# Fitting a nanobody to the helices, loop and strands of a glutaredoxin domain-containing protein

The surface covered by this nanobody combines helices, a loop and neighbouring strands of a glutaredoxin domain-containing protein from Triparma. It mixes hydrophobic side chains with acidic ones.

Target sequence: MSSRTNRILLLVSENGGSTSAQQGNTRRCTDLLAAKKVCYTTVDGADVSQKSVRDRLFGISGVRGNYPQMFVMVEGSMEKVEFLGSWEKIEEMNELNDLPEEVLTKNPELVTLDMVFNECESTEK

Starting nanobody: QLQLVESGGGLVQAGGSMRLSCAASRNTVDIWMGWHRQAPGKQRELVAKIKKDLTLYADSVKGRFTISRDNTKNTVYLQMNSLKVEDTAVYYCAAYDSAENRYYWGQGTQVTVSS

The two are predicted to dock like this:
């Protein structure tokens, strides 16, 4: 029985409103999602037609003007969206994948990126 | 201070079900709470975690166990279905309070699955 029902939602800014560093971080983030074979949906923060969704996501994260931002849509639902972090946090969570199980057990607050991605829809059939 | 009290453990036959409860002494909706287990001679391992609506599971329990919460009772539950002998362990409730930078563990509750 598959339990991979969550979906990654990525808030980006493709049409302005982000720095060169943020554009680079967005590419790193989409490259990471592709490498981990994780499905995702994007929201463009510079797209006026998506303003209400963007504003709701900013409210959830408490972060404005820092792209990209990664969220989880629990069971694919926009009604249950949780903020994971901006690129810096996502990079940290990805590095935690390399920690020994012993360390993860002793630090129960740690959440690795793989723990989250393993609950998400995969591009693999 | 945060206190965690587990309950609901016991003896159950393989294929059976059991629900564990973890009562917290205050509101924990905004922190990670979870269940860990330790079988004899093995390291303690994560079973499941919850924060708000987001739930995470160890591969070994996916599809069989469900973590949930009742925020009106400050209680987190672990519904365990299709239990296997290898699920036999002491189950611990855990929480991390980032404001205090502190980890909290319950006393543990024994779950024994007999064949």
């Amino acid at each position: 029985m598959s339990s991979r029902t969550n979906r990654i939602l990525l808030l980006v800014s493709e049409n302005g409103g982000s720095t060169s560093a943020q554009q680079g971080n967005t590419r790193r983030c989409t490259d990471l999602l592709a490498a981990k074979k994780v499905c995702y949906t994007t929201v463009d923060g510079a797209d006026v037609s998506q303003k209400s969704v963007r504003d709701r996501l900013f409210g959830i994260s408490g972060v404005r003007g820092n792209y990209p931002q990664m969220f989880v849509m629990v069971e694919g639902s926009m009604e249950k969206v949780e903020f994971l972090g901006s690129w810096e946090k996502i990079e940290e969570m990805n590095e935690l994948n390399d920690l020994p199980e012993e360390v993860l057990t002793k630090n129960p607050e740690l959440v690795t990126l793989d723990m989250v991605f393993n609950e998400c829809e995969s591009t693999e059939k | 201070q945060l206190q965690l009290v587990e309950s609901g453990g016991g003896l159950v036959q393989a294929g059976g079900s059991m629900r564990l409860s973890c009562a917290a002494s205050r509101n924990t909706v905004d922190i990670w709470m979870g269940w860990h287990r330790q079988a004899p001679g093995k390291q303690r391992e994560l079973v499941a975690k919850i924060k708000k609506d987001l739930t995470l599971y160890a591969d070994s329990v996916k599809g069989r166990f469900t973590i949930s919460r009742d925020n009106t009772k400050n209680t987190v539950y672990l519904q365990m279905n299709s239990l296997k002998v290898e699920d036999t362990a002491v189950y611990y409730c855990a929480a991390y309070d980032s404001a205090e930078n502190r980890y909290y563990w319950g006393q543990g509750t024994q779950v024994t699955v007999s064949s």

All structures and effects described here come from computation, not experiment. Numbering is sequential along each chain and follows no antibody scheme. Each mutant is built from, and compared with, the incumbent, meaning the best design so far.

## CDR3 and the target loop

The first mutant pairs A94M with Y96M in CDR3. Binder Ala94 has no consistent partner, while Tyr96 rests against target Glu109. The pair is predicted to make the binder less potent at binding than the starting design. Met94 reaches target Pro108 and Met96 still meets Glu109, so an added contact is not enough. A flexible methionine may be a poor substitute for a flat ring.

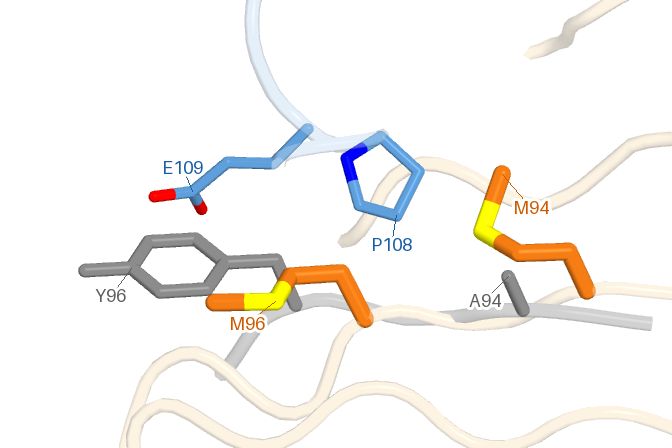
A94M and Y96M beside target Pro108 and Glu109, with old side chains gray, new ones orange and target residues blue. These views use one predicted model apiece and draw its polar contacts as dashes; some don't hold up in repeat predictions, and the text doesn't count them.

Next come L54Y and Y103V. Leu54, in CDR2, grazes target Asn6, Val72, Val74, Glu82 and Leu84. Tyr103, in CDR3, lies along target Asn107, Pro108 and Glu109, hydrogen bonding to the asparagine and glutamate. The predicted outcome is a large loss of affinity, with no reliable model of the complex. Valine may cover too little of the loop, or tyrosine may crowd the strands.

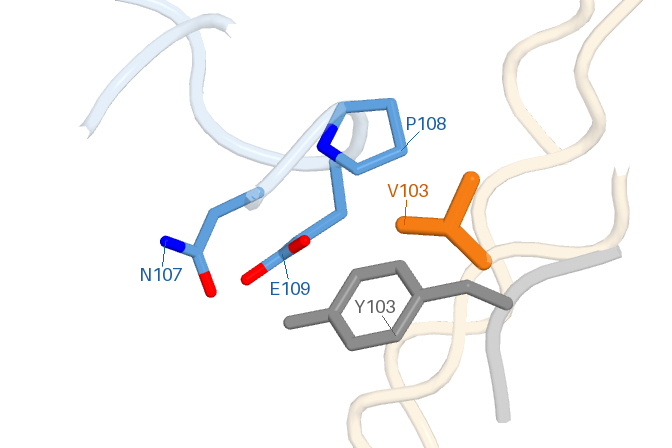
Y103V overlaid on the incumbent's pose, with target Asn107, Pro108 and Glu109.

Y96N and Y103R replace both binder tyrosines that touch target Glu109. Against the incumbent, this mutant is expected to lose on binding. Its placement is uncertain, but the result suggests that a positive charge offered to the glutamate cannot make up for removing both rings.

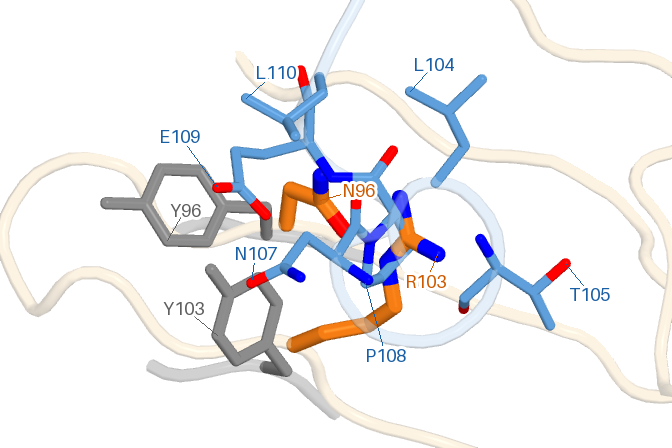
Y96N and Y103R overlaid on the incumbent's pose, near target Thr105, Asn107, Pro108 and Glu109.

## CDR2 across the strands, loop and helix

D53E and L56F enlarge two CDR2 residues. Asp53 touches target Val74 and Lys80 and makes a backbone hydrogen bond to Glu82, despite their shared charge. Leu56 sits on target Val111, Met115 and Val116. Should both replacements be made, recognition is predicted to deteriorate. Phe56 keeps the same partners, whereas Glu53 stays with Glu82 but leaves Val74 and Lys80, a possible source of the loss. Packing against target Glu109 also passes from binder Tyr103 to Trp32.

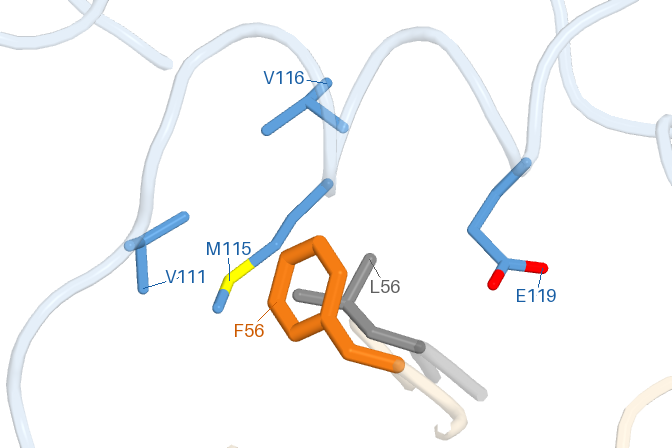
L56F among target Val111, Met115, Val116 and Glu119.

K49V and K52D exchange two CDR2 lysines. Lys49 hydrogen bonds to the target backbone at Pro108 and Leu110, and Lys52 leans on target Glu82. The computation suggests a far less potent binder, for which no dependable pose emerges. Valine's side chain cannot donate those bonds, and aspartate may repel Glu82. Either could account for the drop.

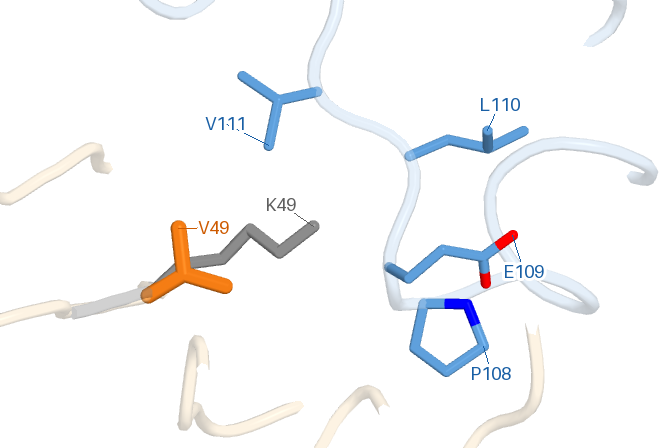
K49V overlaid on the incumbent's pose, with target Pro108 through Val111.

D53H alters the binder residue facing target Val74, Lys80 and Glu82, while Y96K alters the one on target Glu109. The predicted outcome is a loss of affinity. His53 retains the packing and backbone bond and adds a hydrogen bond to Glu82, and Lys96 still touches Glu109. These contacts do not explain the loss.

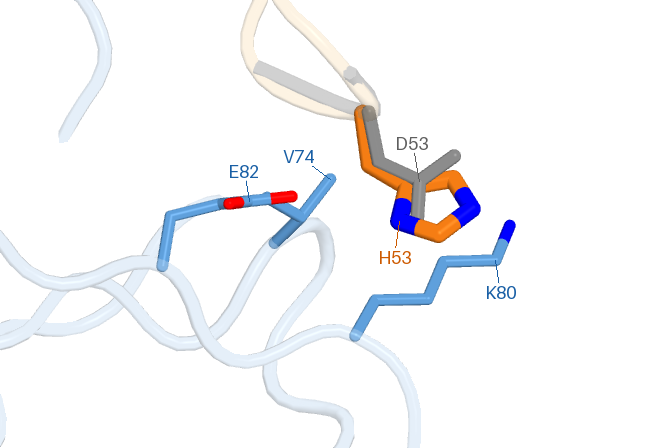
D53H with target Val74, Lys80 and Glu82.

K52R keeps a positive charge beside target Glu82, and L54I reshapes the leucine that skims the target strands. Against the incumbent, the pair likely loses heavily on predicted binding. The mutant cannot be placed with confidence. Arginine's bulk, or isoleucine's branch near the backbone, may disturb the shape of CDR2 even though both replacements are chemically conservative.

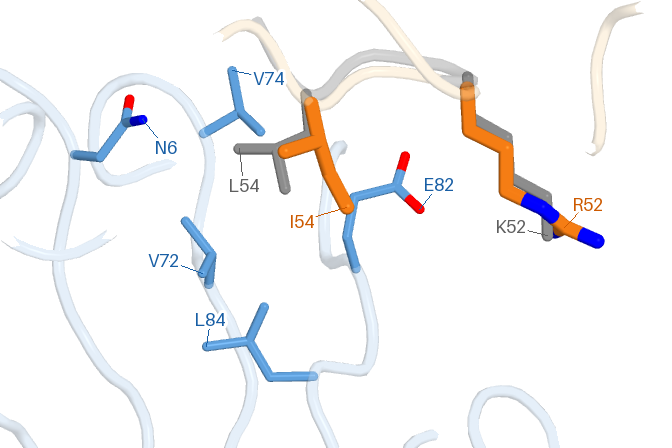
K52R and L54I overlaid on the incumbent's pose, with target Asn6, Val72, Val74, Glu82 and Leu84.

T55N changes a threonine that only brushes target Glu119, and L56A shortens the leucine on target Val111, Met115 and Val116. With both made, recognition is expected to deteriorate sharply. No convincing complex results. Alanine probably leaves the hydrophobic patch uncovered, although Asn55 may also contribute.

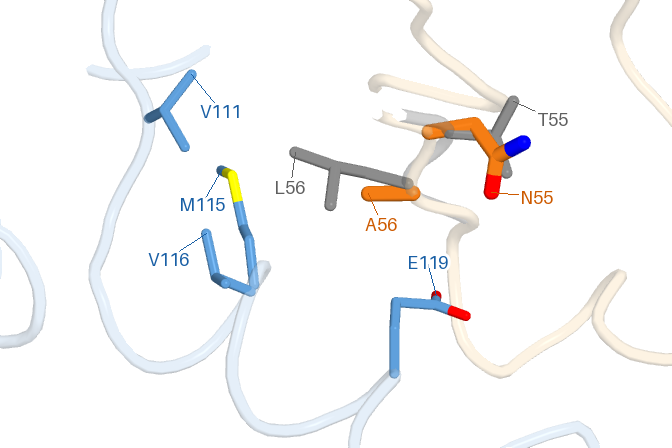
T55N and L56A overlaid on the incumbent's pose, with target Val111, Met115, Val116 and Glu119.

L54A trims the leucine near target Val72 and Val74, while Y96F removes the hydroxyl from the ring on target Glu109. Together they are predicted to render the binder much less potent. The binding geometry is unresolved. Leu54 may support CDR2 more than its light contacts imply, or the hydroxyl of Tyr96 may matter.

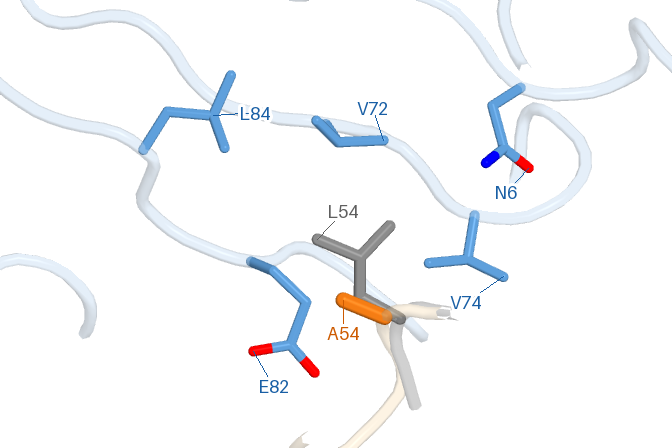
L54A overlaid on the incumbent's pose, with target Asn6, Val72, Val74, Glu82 and Leu84.

K51R and T55A act at the margins of the interface, where binder Lys51 grazes target Glu82 and Thr55 grazes target Glu119. The predicted outcome is a gain of affinity, and this mutant becomes the incumbent, carrying both replacements forward. The new side chains make equally faint contact, but binder Leu54 acquires a backbone hydrogen bond to Glu82. The benefit may therefore lie in how CDR2 settles against the strand, and neither replacement can be credited alone.

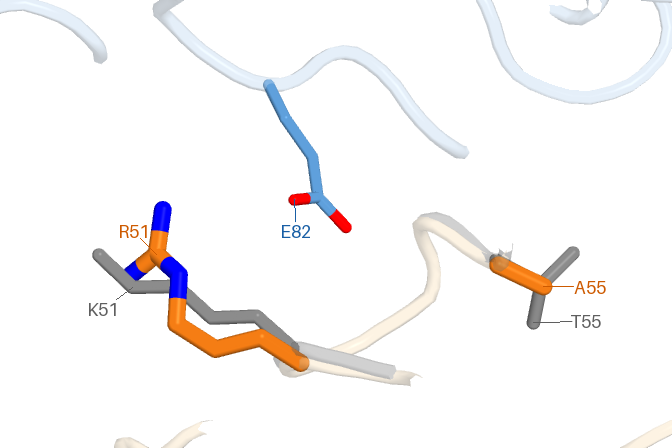
K51R and T55A, shown with target Glu82.

## The aromatic rim and its CDR2 neighbours

W32Y changes the CDR1 tryptophan on target Val111. Its companion, Y103H, changes a tyrosine that now lies against target Pro108 and Glu109 and bonds to their backbone. Against the new incumbent, the pair is expected to lose on binding. Tyr32 touches Val111 and Glu109, while His103 rests on Pro108 and hydrogen bonds to Glu109. Farther away, binder Lys62 loses its salt bridge to target Glu119. The smaller rings may seat the whole nanobody differently.

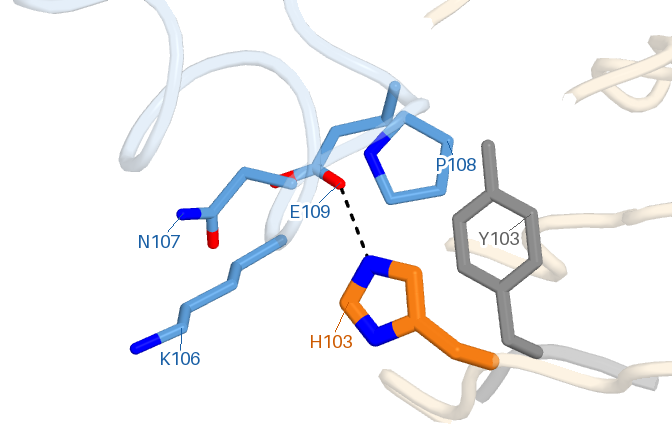
Y103H beside target Lys106 through Glu109.

L56R and Y96R substitute arginine for the leucine on target Met115 and Val116 and the tyrosine on target Glu109. Should they be made, modelled recognition deteriorates greatly. There is no trustworthy pose to inspect, but pressing a charge into the hydrophobic patch is plausibly costly, even with acidic residues nearby.

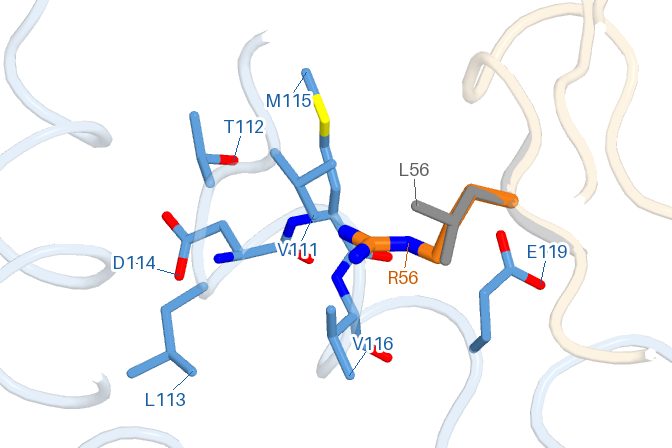
L56R overlaid on the incumbent's pose, with target Val111 through Val116 and Glu119.

A55H enlarges the alanine that brushes target Glu119, and Y96L makes the side chain on target Glu109 aliphatic. The prediction is a far less potent binder. Both positions keep their contacts, and binder Trp105 gains one with target Pro108. Binder Leu54 now meets target Val72 but gives up its backbone bond to Glu82. Histidine may displace CDR2, though the contacts alone hardly explain so large a loss.

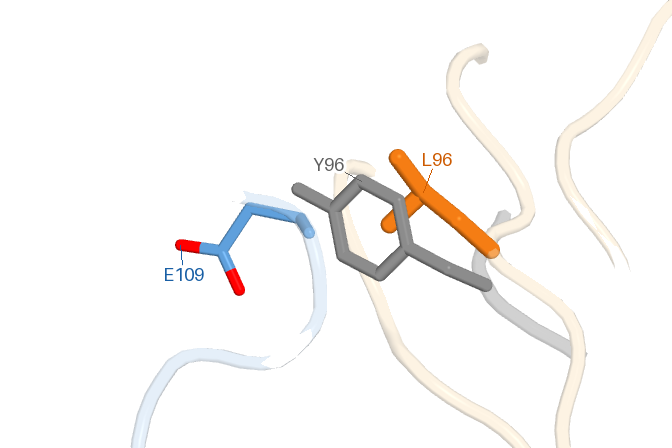
Y96L against target Glu109.

D53T and L54V put β-branched residues side by side. Both Asp53 and Leu54 form backbone hydrogen bonds with target Glu82, and Asp53 also touches target Val74 and Lys80. The predicted outcome is a large loss of affinity. Thr53 keeps its backbone bond and adds another hydrogen bond to Glu82, but lets go of Val74 and Lys80. Val54 trades its bond for packing against target Val72 and Glu82. The lost coverage, or strain from branching, may be responsible.

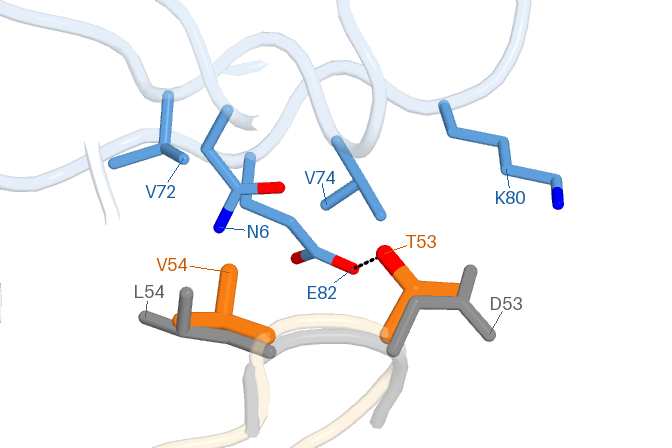
D53T and L54V with target Asn6, Val72, Val74, Lys80 and Glu82.

K52G removes the side chain resting on target Glu82, and Y103W enlarges the ring that packs and hydrogen bonds at target Pro108 and Glu109. Against the incumbent, this mutant is expected to win on binding, and it takes over with both replacements retained. Trp103 covers the same two residues without the hydrogen bonds. Gly52 scarcely meets Glu82, but binder Arg51 now bonds to the backbone of target Phe83. Binder Leu54 exchanges its backbone bond for packing against target Val72 and Glu82, and binder Tyr57 loses its backbone bond to target Glu119. A broader ring, a more pliable CDR2 or both may underlie the gain.

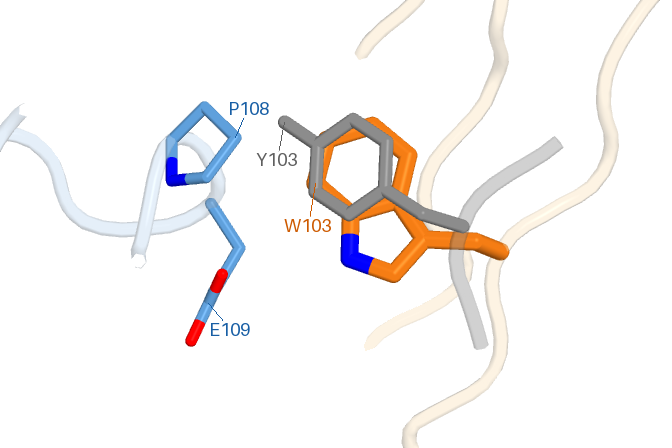
Y103W against target Pro108 and Glu109.

## The strands around target Glu82

D53S shortens the aspartate touching target Val74, Lys80 and Glu82, while L54Y enlarges the leucine on target Val72 and Glu82. With these replacements, recognition is predicted to deteriorate severely. The nanobody has no well-defined placement. Both mutants containing Tyr54 fare badly, which hints at crowding, although neither tests it alone.

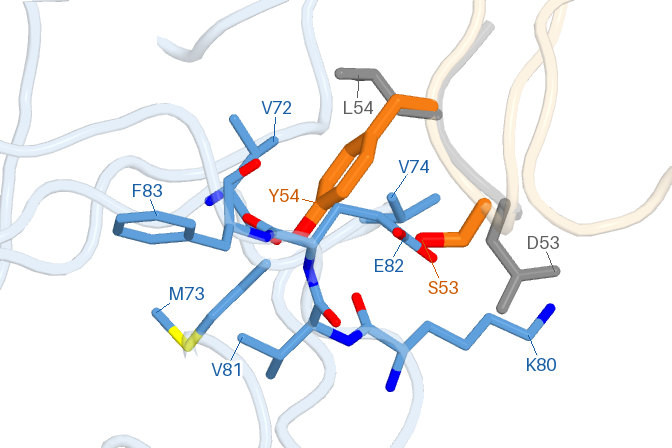
D53S and L54Y overlaid on the incumbent's pose, with target Val72 through Val74 and Lys80 through Phe83.

R51L replaces the arginine bonded to target Phe83, and D53Y replaces the aspartate beside target Val74, Lys80 and Glu82. The pair is predicted to leave the binder about equally potent, so the incumbent stays. Leu51 loses the bond and merely grazes Glu82. Tyr53 preserves the packing and backbone bond without the like charge, and binder Tyr57 regains its bond to target Glu119. Gains and losses may cancel.

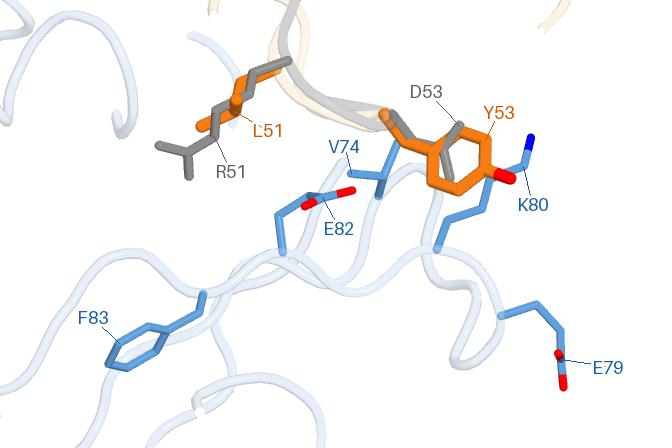
R51L and D53Y with target Val74, Glu79, Lys80, Glu82 and Phe83.

## The whole interface

The best design carries K51R, K52G, T55A and Y103W. Its predicted binding ranks far above that of the start, and its interface is modelled with confidence.

Final nanobody: QLQLVESGGGLVQAGGSMRLSCAASRNTVDIWMGWHRQAPGKQRELVAKIRGDLALYADSVKGRFTISRDNTKNTVYLQMNSLKVEDTAVYYCAAYDSAENRWYWGQGTQVTVSS

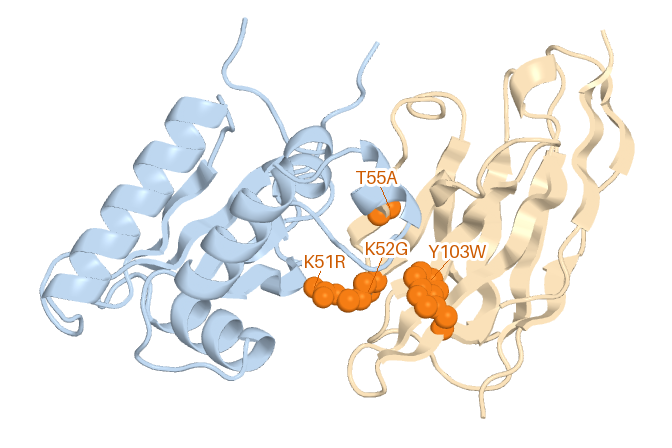
The final complex, with the target pale blue, the binder pale orange and side chains that differ from the start as orange spheres.

At the target's Pro108 and Glu109, the predictions favor broad aromatic side chains, namely binder Tyr96 and Trp103. Alongside them, binder Lys49 donates hydrogen bonds to the loop backbone and Trp32 covers target Val111. On the helix, they favor binder Leu56 against Met115 and Val116, with Lys62 paired to target Glu119.

Along the strands, the favored CDR2 combines Arg51 and Leu54 with small residues at 52 and 55. Binder position 53 appears to need packing against target Val74 and Lys80 and a backbone bond to Glu82. Aspartate supplies both, as does tyrosine in the company of Leu51.

Because replacements come in pairs, advice on any single position remains an inference. Within that limit, the predictions argue against replacing binder Leu54, Leu56 or Tyr96, shrinking the ring at 103, or trading packing residues for positive charges simply because this surface carries glutamates.